# Substitutions in an antibody Fv against a DUF2197 domain-containing protein

The target was a DUF2197 domain-containing protein from Bacillota.

Target sequence: MNECCFECNKKLEGDEIAIYRRLVNRGATKYLCIDCLSKHFRCTRTLILERIEHFKEIGCTLFCK

Starting Fv, with heavy (HC) and light (LC) chains each numbered sequentially: VH: EVQLVESGGGLVKPGGSLRLSCAASGFTFSDFPSHWVRQTPEKRLEWVATISYDSNEKYFPDSVKGRFTISRDNAKNSLYLQMNSLRAEDTAVYYCARVNHLNPEVLETGFTVWGQGTTVTVSS VL: DIVMTQTPLSLSVTPGQPASISCKSSQRLYPRFGHIFFNWYLQKPGQSPQLLIYYASRRASGVPDRFSGSGSGTDFTLKISRVEAEDVGVYYCMQDLDYPITFGGGTKVEIK

Co-folded model of the target and the binder:
Amino acid sequence: MNECCFECNKKLEGDEIAIYRRLVNRGATKYLCIDCLSKHFRCTRTLILERIEHFKEIGCTLFCK
Amino acid sequence: EVQLVESGGGLVKPGGSLRLSCAASGFTFSDFPSHWVRQTPEKRLEWVATISYDSNEKYFPDSVKGRFTISRDNAKNSLYLQMNSLRAEDTAVYYCARVNHLNPEVLETGFTVWGQGTTVTVSS
Amino acid sequence: DIVMTQTPLSLSVTPGQPASISCKSSQRLYPRFGHIFFNWYLQKPGQSPQLLIYYASRRASGVPDRFSGSGSGTDFTLKISRVEAEDVGVYYCMQDLDYPITFGGGTKVEIK
């Protein structure tokens, strides 16, 4: 299933959907890409990528291996 | 420890210019957007400027747009506010501020790290 | 611009008693993907502001549980269940949903 960023329509990868659901709203049906997410929360892309790696390291099953 | 320290405040006449600095320490400054917020003598808080981590996006309220510019030097862990065409209503304590995203389990919002402020007085 | 209006302008509270501060926005602060971009700050005498509440209801790190935030739409409330001497200062609401980021005018809390 192809999901797109709600704001910029960029095609989303699984980890982008996973990090949005984990950090913003677990029950979300609309998502932001990493670029839009970082702008919305006034943080860097690097911070979002580090959070993805954190959840993979601790075994969160929302994320791709 | 995470710190922001403002400097460069002073007394200036209307129409004058002043450059404020904010020195960041205790965190990777280049990972964060940065903000200026001012507090008027009446104790109102006003957001003044935002700059993205890479300087590619800058935002201002209408009250200062065209008169103020914001910049950063990530190699020096420094944030700057250039204030031109100053008016009496620009008199305030100027703070630099940042969101603290140290908790990897959540995306926090709000300004959690503030400097101590630098005072700008614009008067004849 | 979203105007944030706080009431009351000042509040004198007997120590140990509850306090409540209201903030109304001029426009609805619609949740963005489940979160309301509304914050509360406290500025103690002689200090910089400090974040108390984000997402309308979540306590920032280190904030005692006697502080609670609630509300949605245009109406937001900060409650202090038992006011202590260290709670004196000026309380500000803020929205950061849309630029320009805007603050309320402040509510001064004193102990009587």

All structures, and all verdicts on whether binding rose, fell or held steady, came from computation rather than measurement.

Variant 1. HC Val106 to Met in CDR-H3 was combined with LC Arg32 to Gln in CDR-L1 and LC Tyr99 to Gln in CDR-L3. The starting design, the first incumbent, could not be placed reliably on the target, so none of its residues had assignable contacts. The combination ranked worse and was discarded. Its placement was also uncertain, leaving no structural explanation.

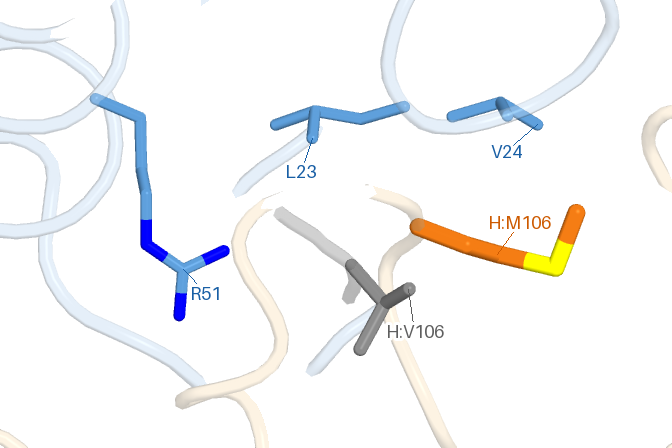
HC Val106 to Met, with the old side chain in gray, the new one in orange, and target Leu23, Val24 and Arg51 in blue. Dashes in these pictures mark polar contacts in a single prediction; a bond that most other predictions lack is treated as absent in the text.

Variant 2. HC Tyr53 to Phe and HC Glu57 to Val, both in CDR-H2, accompanied HC Pro104 to Asn in CDR-H3. Computed binding went down, and no dependable complex emerged. A hydroxyl, a charge and a backbone restraint had been removed together, so their effects could not be separated.

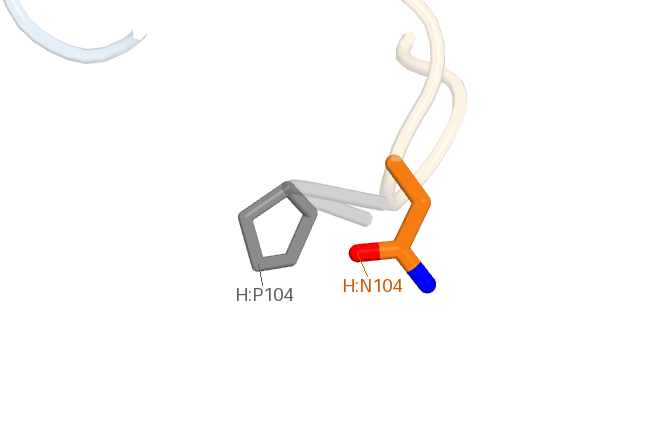
HC Pro104 to Asn, with the old binder overlaid on the new pose and no target residue near enough to draw.

Variant 3. HC Glu57 to Trp alone replaced an acidic side chain with a large aromatic one. It was predicted to be deleterious. The binding geometry remained unresolved, and with it the cause.

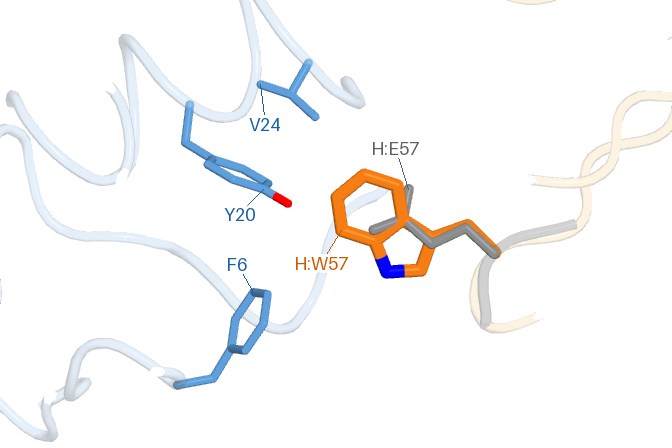
HC Glu57 to Trp with target Phe6, Tyr20 and Val24, the old binder overlaid on the new pose.

Variant 4. LC Phe33 to Leu exchanged an aromatic group in CDR-L1 for a smaller aliphatic one. The substitution was predicted to be roughly neutral and was not retained. No contacts could be trusted, but the result suggested that the ring was dispensable in this background.

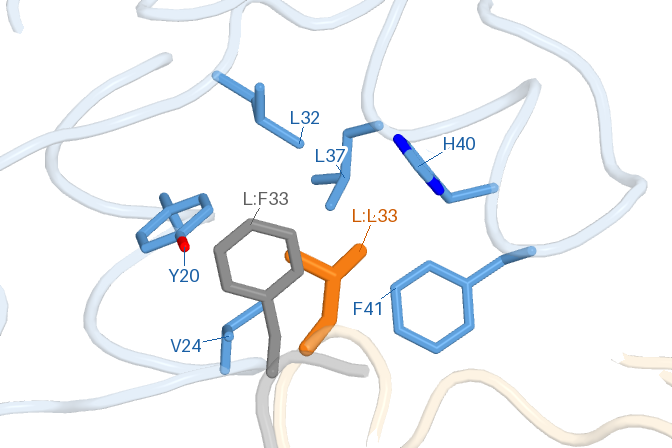
LC Phe33 to Leu with target Leu32, His40, Phe41 and their neighbors, the old binder overlaid on the new pose.

Variant 5. HC Asn103 to Ser shortened a polar side chain in CDR-H3, while LC Phe33 to Trp enlarged the CDR-L1 ring. The result was a predicted loss. Without a reliable model of the complex or either substitution on its own, the loss could not be traced to one position.

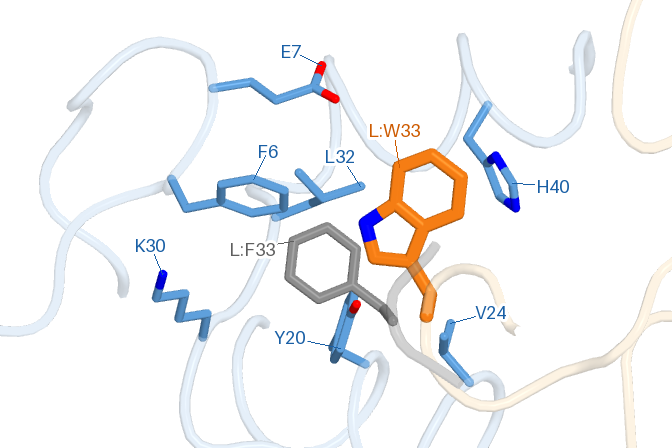
LC Phe33 to Trp among target residues including Phe6, Tyr20, Val24, Leu32 and His40.

Variant 6. HC Leu107 to Thr put a smaller, polar, beta-branched residue into CDR-H3. It ranked worse than the incumbent. Reduced hydrophobic surface was a plausible cause, although the placement was too doubtful to confirm it.

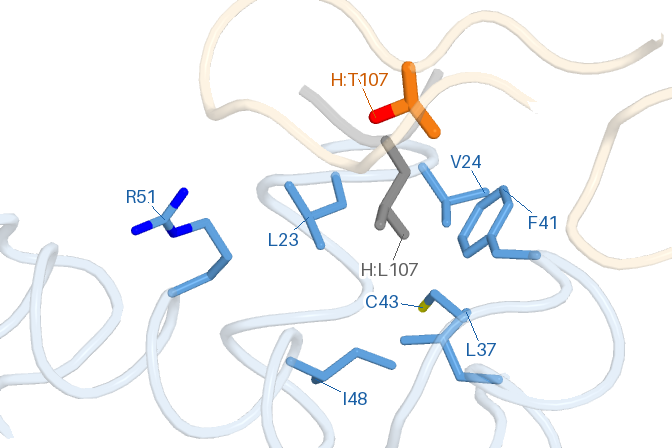
HC Leu107 to Thr with target residues including Leu23, Val24, Leu37 and Phe41.

Variant 7. HC Tyr53 to Ile replaced the CDR-H2 phenol with a branched hydrocarbon. Computed binding fell. The position may have preferred a flat or polar side chain, but there were no reliable contacts to support that inference.

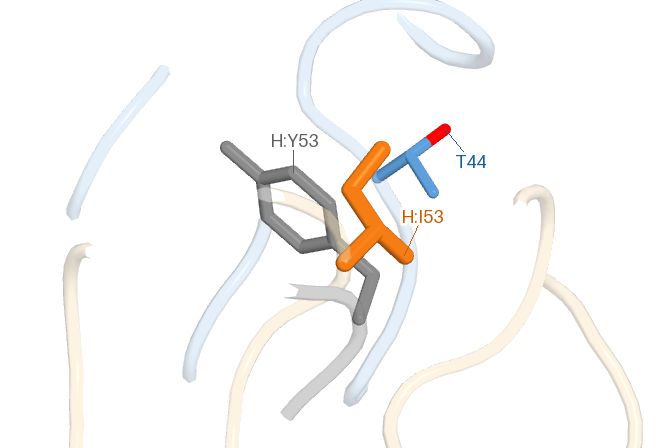
HC Tyr53 to Ile beside target Thr44.

Variant 8. HC Glu57 to Pro was joined by LC Phe37 to Leu in CDR-L1 and LC Asp96 to His in CDR-L3. Together they were predicted to be deleterious, and the starting design remained the incumbent. The uncertain structure offered no reason. All three variants replacing HC Glu57 had fared worse, though only variant 3 isolated that position.

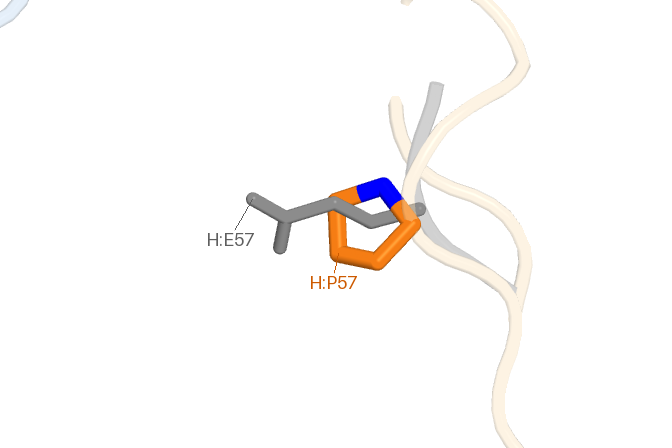
HC Glu57 to Pro, with the old binder overlaid on the new pose and no target residue within drawing range.

Variant 9. LC Phe33 to Leu was paired with LC His35 to Phe, also in CDR-L1. The pair ranked better and became the incumbent. The Fv now adopted a credible pose, with LC Leu33 against target Leu32, His40 and Phe41, and LC Phe35 against target Val24 and Phe41. Because the leucine alone had been neutral, LC Phe35 probably made the difference, possibly in cooperation with it. A phenyl ring should suit this hydrophobic patch better than an imidazole, whose nitrogens are costly to bury without hydrogen-bond partners.

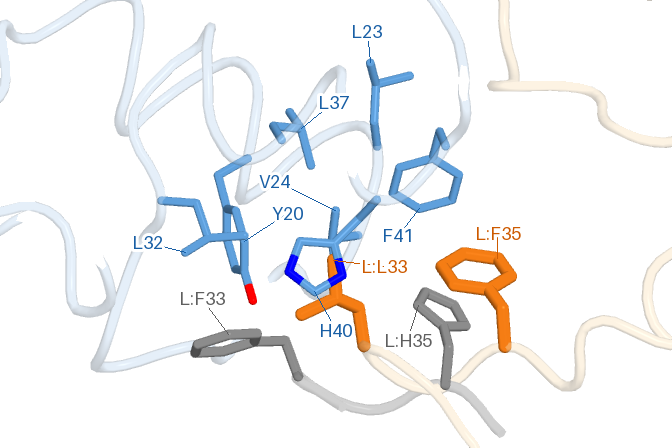
LC Phe33 to Leu and LC His35 to Phe with target residues including Val24, Leu32, His40 and Phe41.

Variant 10. LC Arg32 to Glu reversed the charge of a residue that lay against target His40. Computed binding went down. The glutamate only grazed target Phe6 and Lys30, and the Fv shifted. HC Pro33 met target Arg42, and HC His101 gained packing and a hydrogen bond with target Phe41, while HC Asp31 escaped the like charge of target Glu50. However, the backbones of HC Asp31 and HC Pro104 lost their hydrogen bonds with target Thr44 and Arg51, respectively. The new contacts apparently did not repay the loss of these bonds and of the arginine's packing.

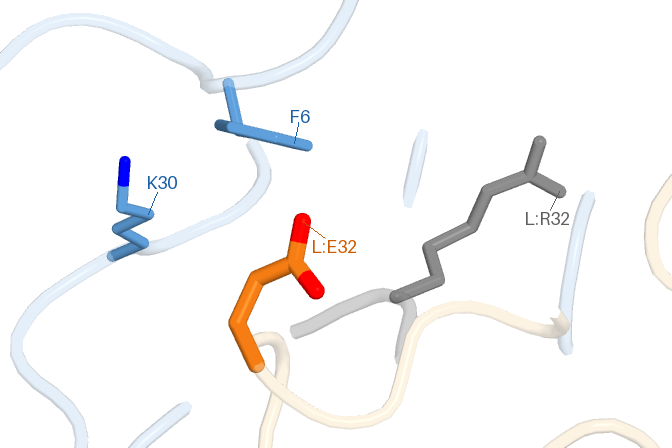
LC Arg32 to Glu with target Phe6 and Lys30, the old binder overlaid on the new pose.

Variant 11. LC Phe35 to Ile replaced the ring resting on target Val24 and Phe41. A large predicted loss followed, and the complex could no longer be modelled with confidence. Hydrophobicity alone thus seemed insufficient. Taken with the original histidine, the result suggested that this site wanted a side chain both nonpolar and aromatic, with a reach and flat face that isoleucine lacks.

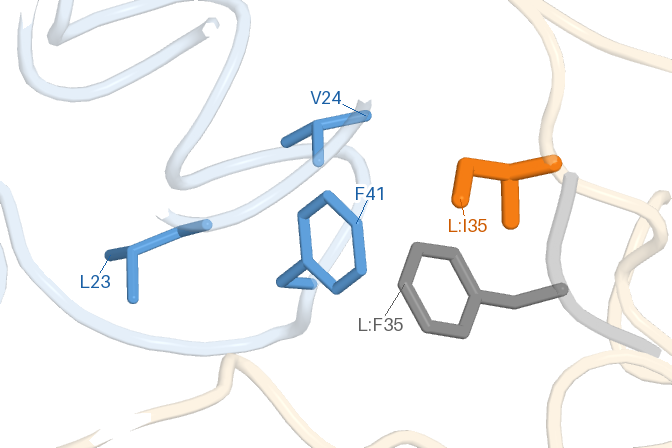
LC Phe35 to Ile with target Leu23, Val24 and Phe41.

Variant 12. LC Arg32 to Val, LC Leu33 to Ile and LC Phe37 to Leu altered CDR-L1 together. In the incumbent, the arginine touched target His40, the leucine target Leu32, His40 and Phe41, and the phenylalanine target Phe41. This variant ranked far worse and had no dependable pose. Reshaping three neighbors probably spoiled the fit around target His40 and Phe41, though no single substitution could be blamed.

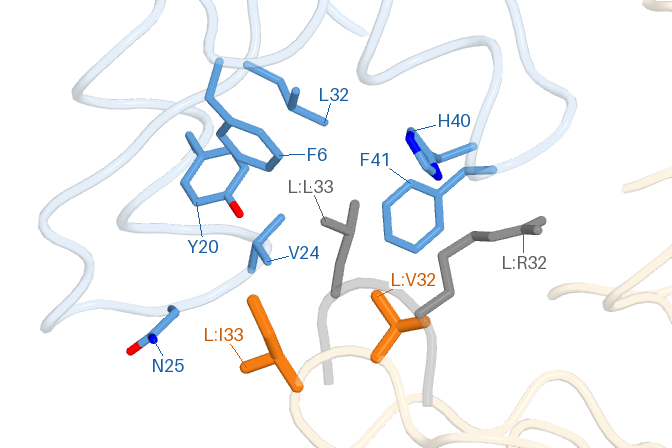
LC Leu33 to Ile and LC Arg32 to Val with target residues including Leu32, His40 and Phe41, the variant overlaid on the earlier pose.

Variant 13. LC Arg32 to Ser came with LC Asp96 to Gln. The arginine had leaned on target His40, and the aspartate had made a backbone hydrogen bond with target Arg42. The pair was predicted to be deleterious, leaving variant 9 as the incumbent. LC Ser32 formed a hydrogen bond with target His40, but LC Gln96 scarcely reached target Arg42, and HC Asp31 lost its backbone bond to target Thr44. As in variant 10, removal of the arginine coincided with a lost HC contact, suggesting that it helped seat the Fv, although here the glutamine could equally have been responsible.

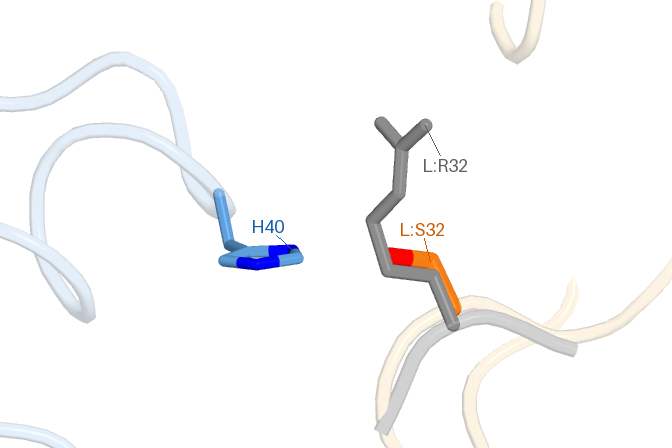
LC Arg32 to Ser beside target His40.

Variant 14. HC Tyr53 to His, HC Pro104 to Leu and HC Thr112 to Gly were made together. The tyrosine had contacted target Thr44, and the proline had touched target His54 while its backbone bonded to target Arg51. The threonine, in CDR-H3, had no consistent target partner. Computed binding went up, and all three substitutions entered the incumbent. HC His53 and HC Leu104 kept their predecessors' packing, although the leucine lacked the backbone bond. Elsewhere, HC Phe32 reached target Leu47, and HC His101 formed hydrogen bonds with target Glu50 and Arg51. Removing a proline and adding a glycine may have let CDR-H3 settle differently, but the individual contributions were not isolated.

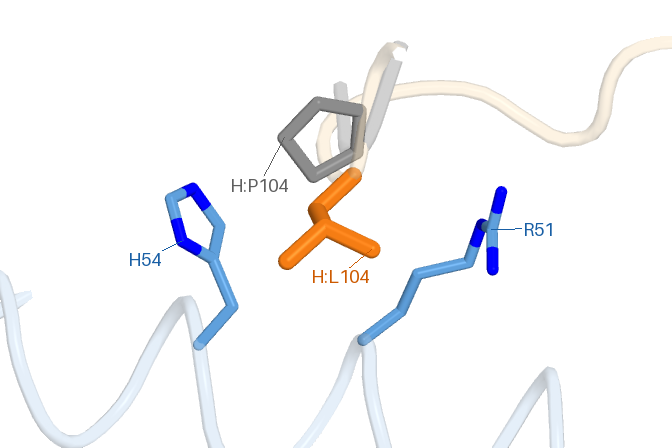
HC Pro104 to Leu with target Arg51 and His54.

Variant 15. HC Phe32 to Gly removed the CDR-H1 side chain that lay on target Leu47. It produced a predicted gain and was kept. The glycine merely brushed target Thr44, but neighboring HC Asp31 moved its packing from target Thr46 to Leu47 and no longer sat near the like charge of target Glu50. HC His101 lost its hydrogen bond with target Glu50 and gained a backbone bond with target Arg51. The benefit was probably indirect, with extra room or flexibility allowing the loop to relieve a repulsion.

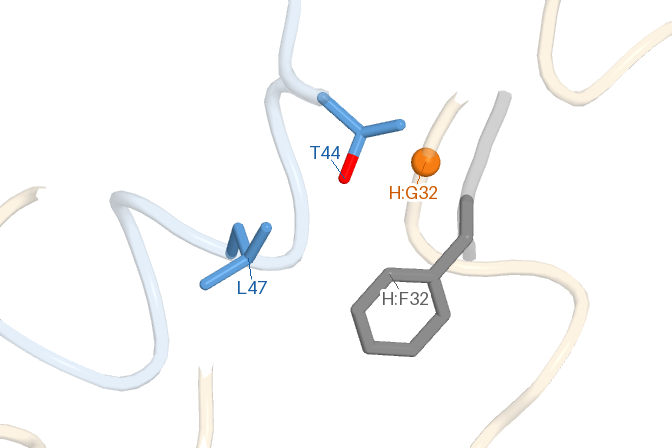
HC Phe32 to Gly with target Thr44 and Leu47.

Variant 15 was the best design overall and ranked far better than the start, with a moderately confident predicted interface. It carried HC Phe32 to Gly, HC Tyr53 to His, HC Pro104 to Leu, HC Thr112 to Gly, LC Phe33 to Leu and LC His35 to Phe.

Final sequence: VH: EVQLVESGGGLVKPGGSLRLSCAASGFTFSDGPSHWVRQTPEKRLEWVATISHDSNEKYFPDSVKGRFTISRDNAKNSLYLQMNSLRAEDTAVYYCARVNHLNLEVLETGFGVWGQGTTVTVSS VL: DIVMTQTPLSLSVTPGQPASISCKSSQRLYPRLGFIFFNWYLQKPGQSPQLLIYYASRRASGVPDRFSGSGSGTDFTLKISRVEAEDVGVYYCMQDLDYPITFGGGTKVEIK

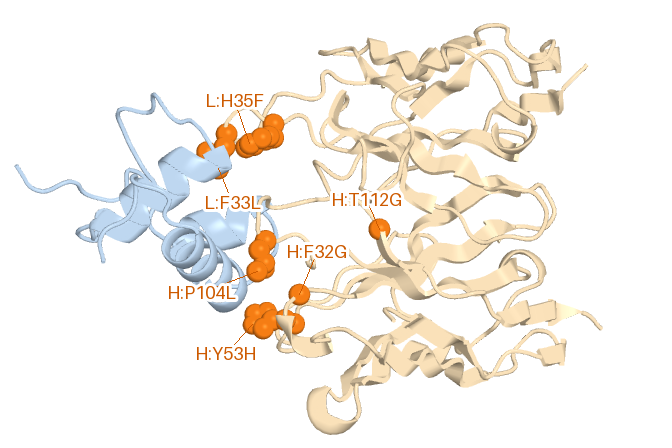
The whole final complex, with the target in pale blue, the binder in pale orange and side chains that differ from the start as orange spheres.

The predictions favored a binder that surrounded target Phe41 with hydrophobic and aromatic side chains: LC Leu33, Phe35, Phe37 and Tyr55, together with HC Leu107. This cluster extended to target Leu23, Val24 and Leu32, and its clearest preference was for a nonpolar aromatic ring at LC position 35. At its edge, the long side chain of LC Arg32 lay along target His40 and bonded to its backbone, despite the nearby positive charge of target Arg42. That target arginine was held by the backbones of LC Asp96 and Leu97 and by packing with LC Tyr99.

On the HC side, the favored arrangement gave target Arg51 backbone hydrogen bonds with HC His101, Asn103 and Val106. Acidic HC Glu105 formed a salt bridge with target Arg22 and joined HC Leu104 against target His54. HC Asp31 and His53 met target Thr44, and glycine was preferred to phenylalanine at HC position 32. Several of these contacts were never tested individually.

The predictions argued against isoleucine at LC position 35 or HC position 53, glutamate at LC position 32, threonine at HC position 107 and tryptophan at HC position 57. They also strongly disfavored the joint replacement of LC Arg32, Leu33 and Phe37 with other aliphatic shapes, suggesting that this target wanted a close fit as well as hydrophobic surface.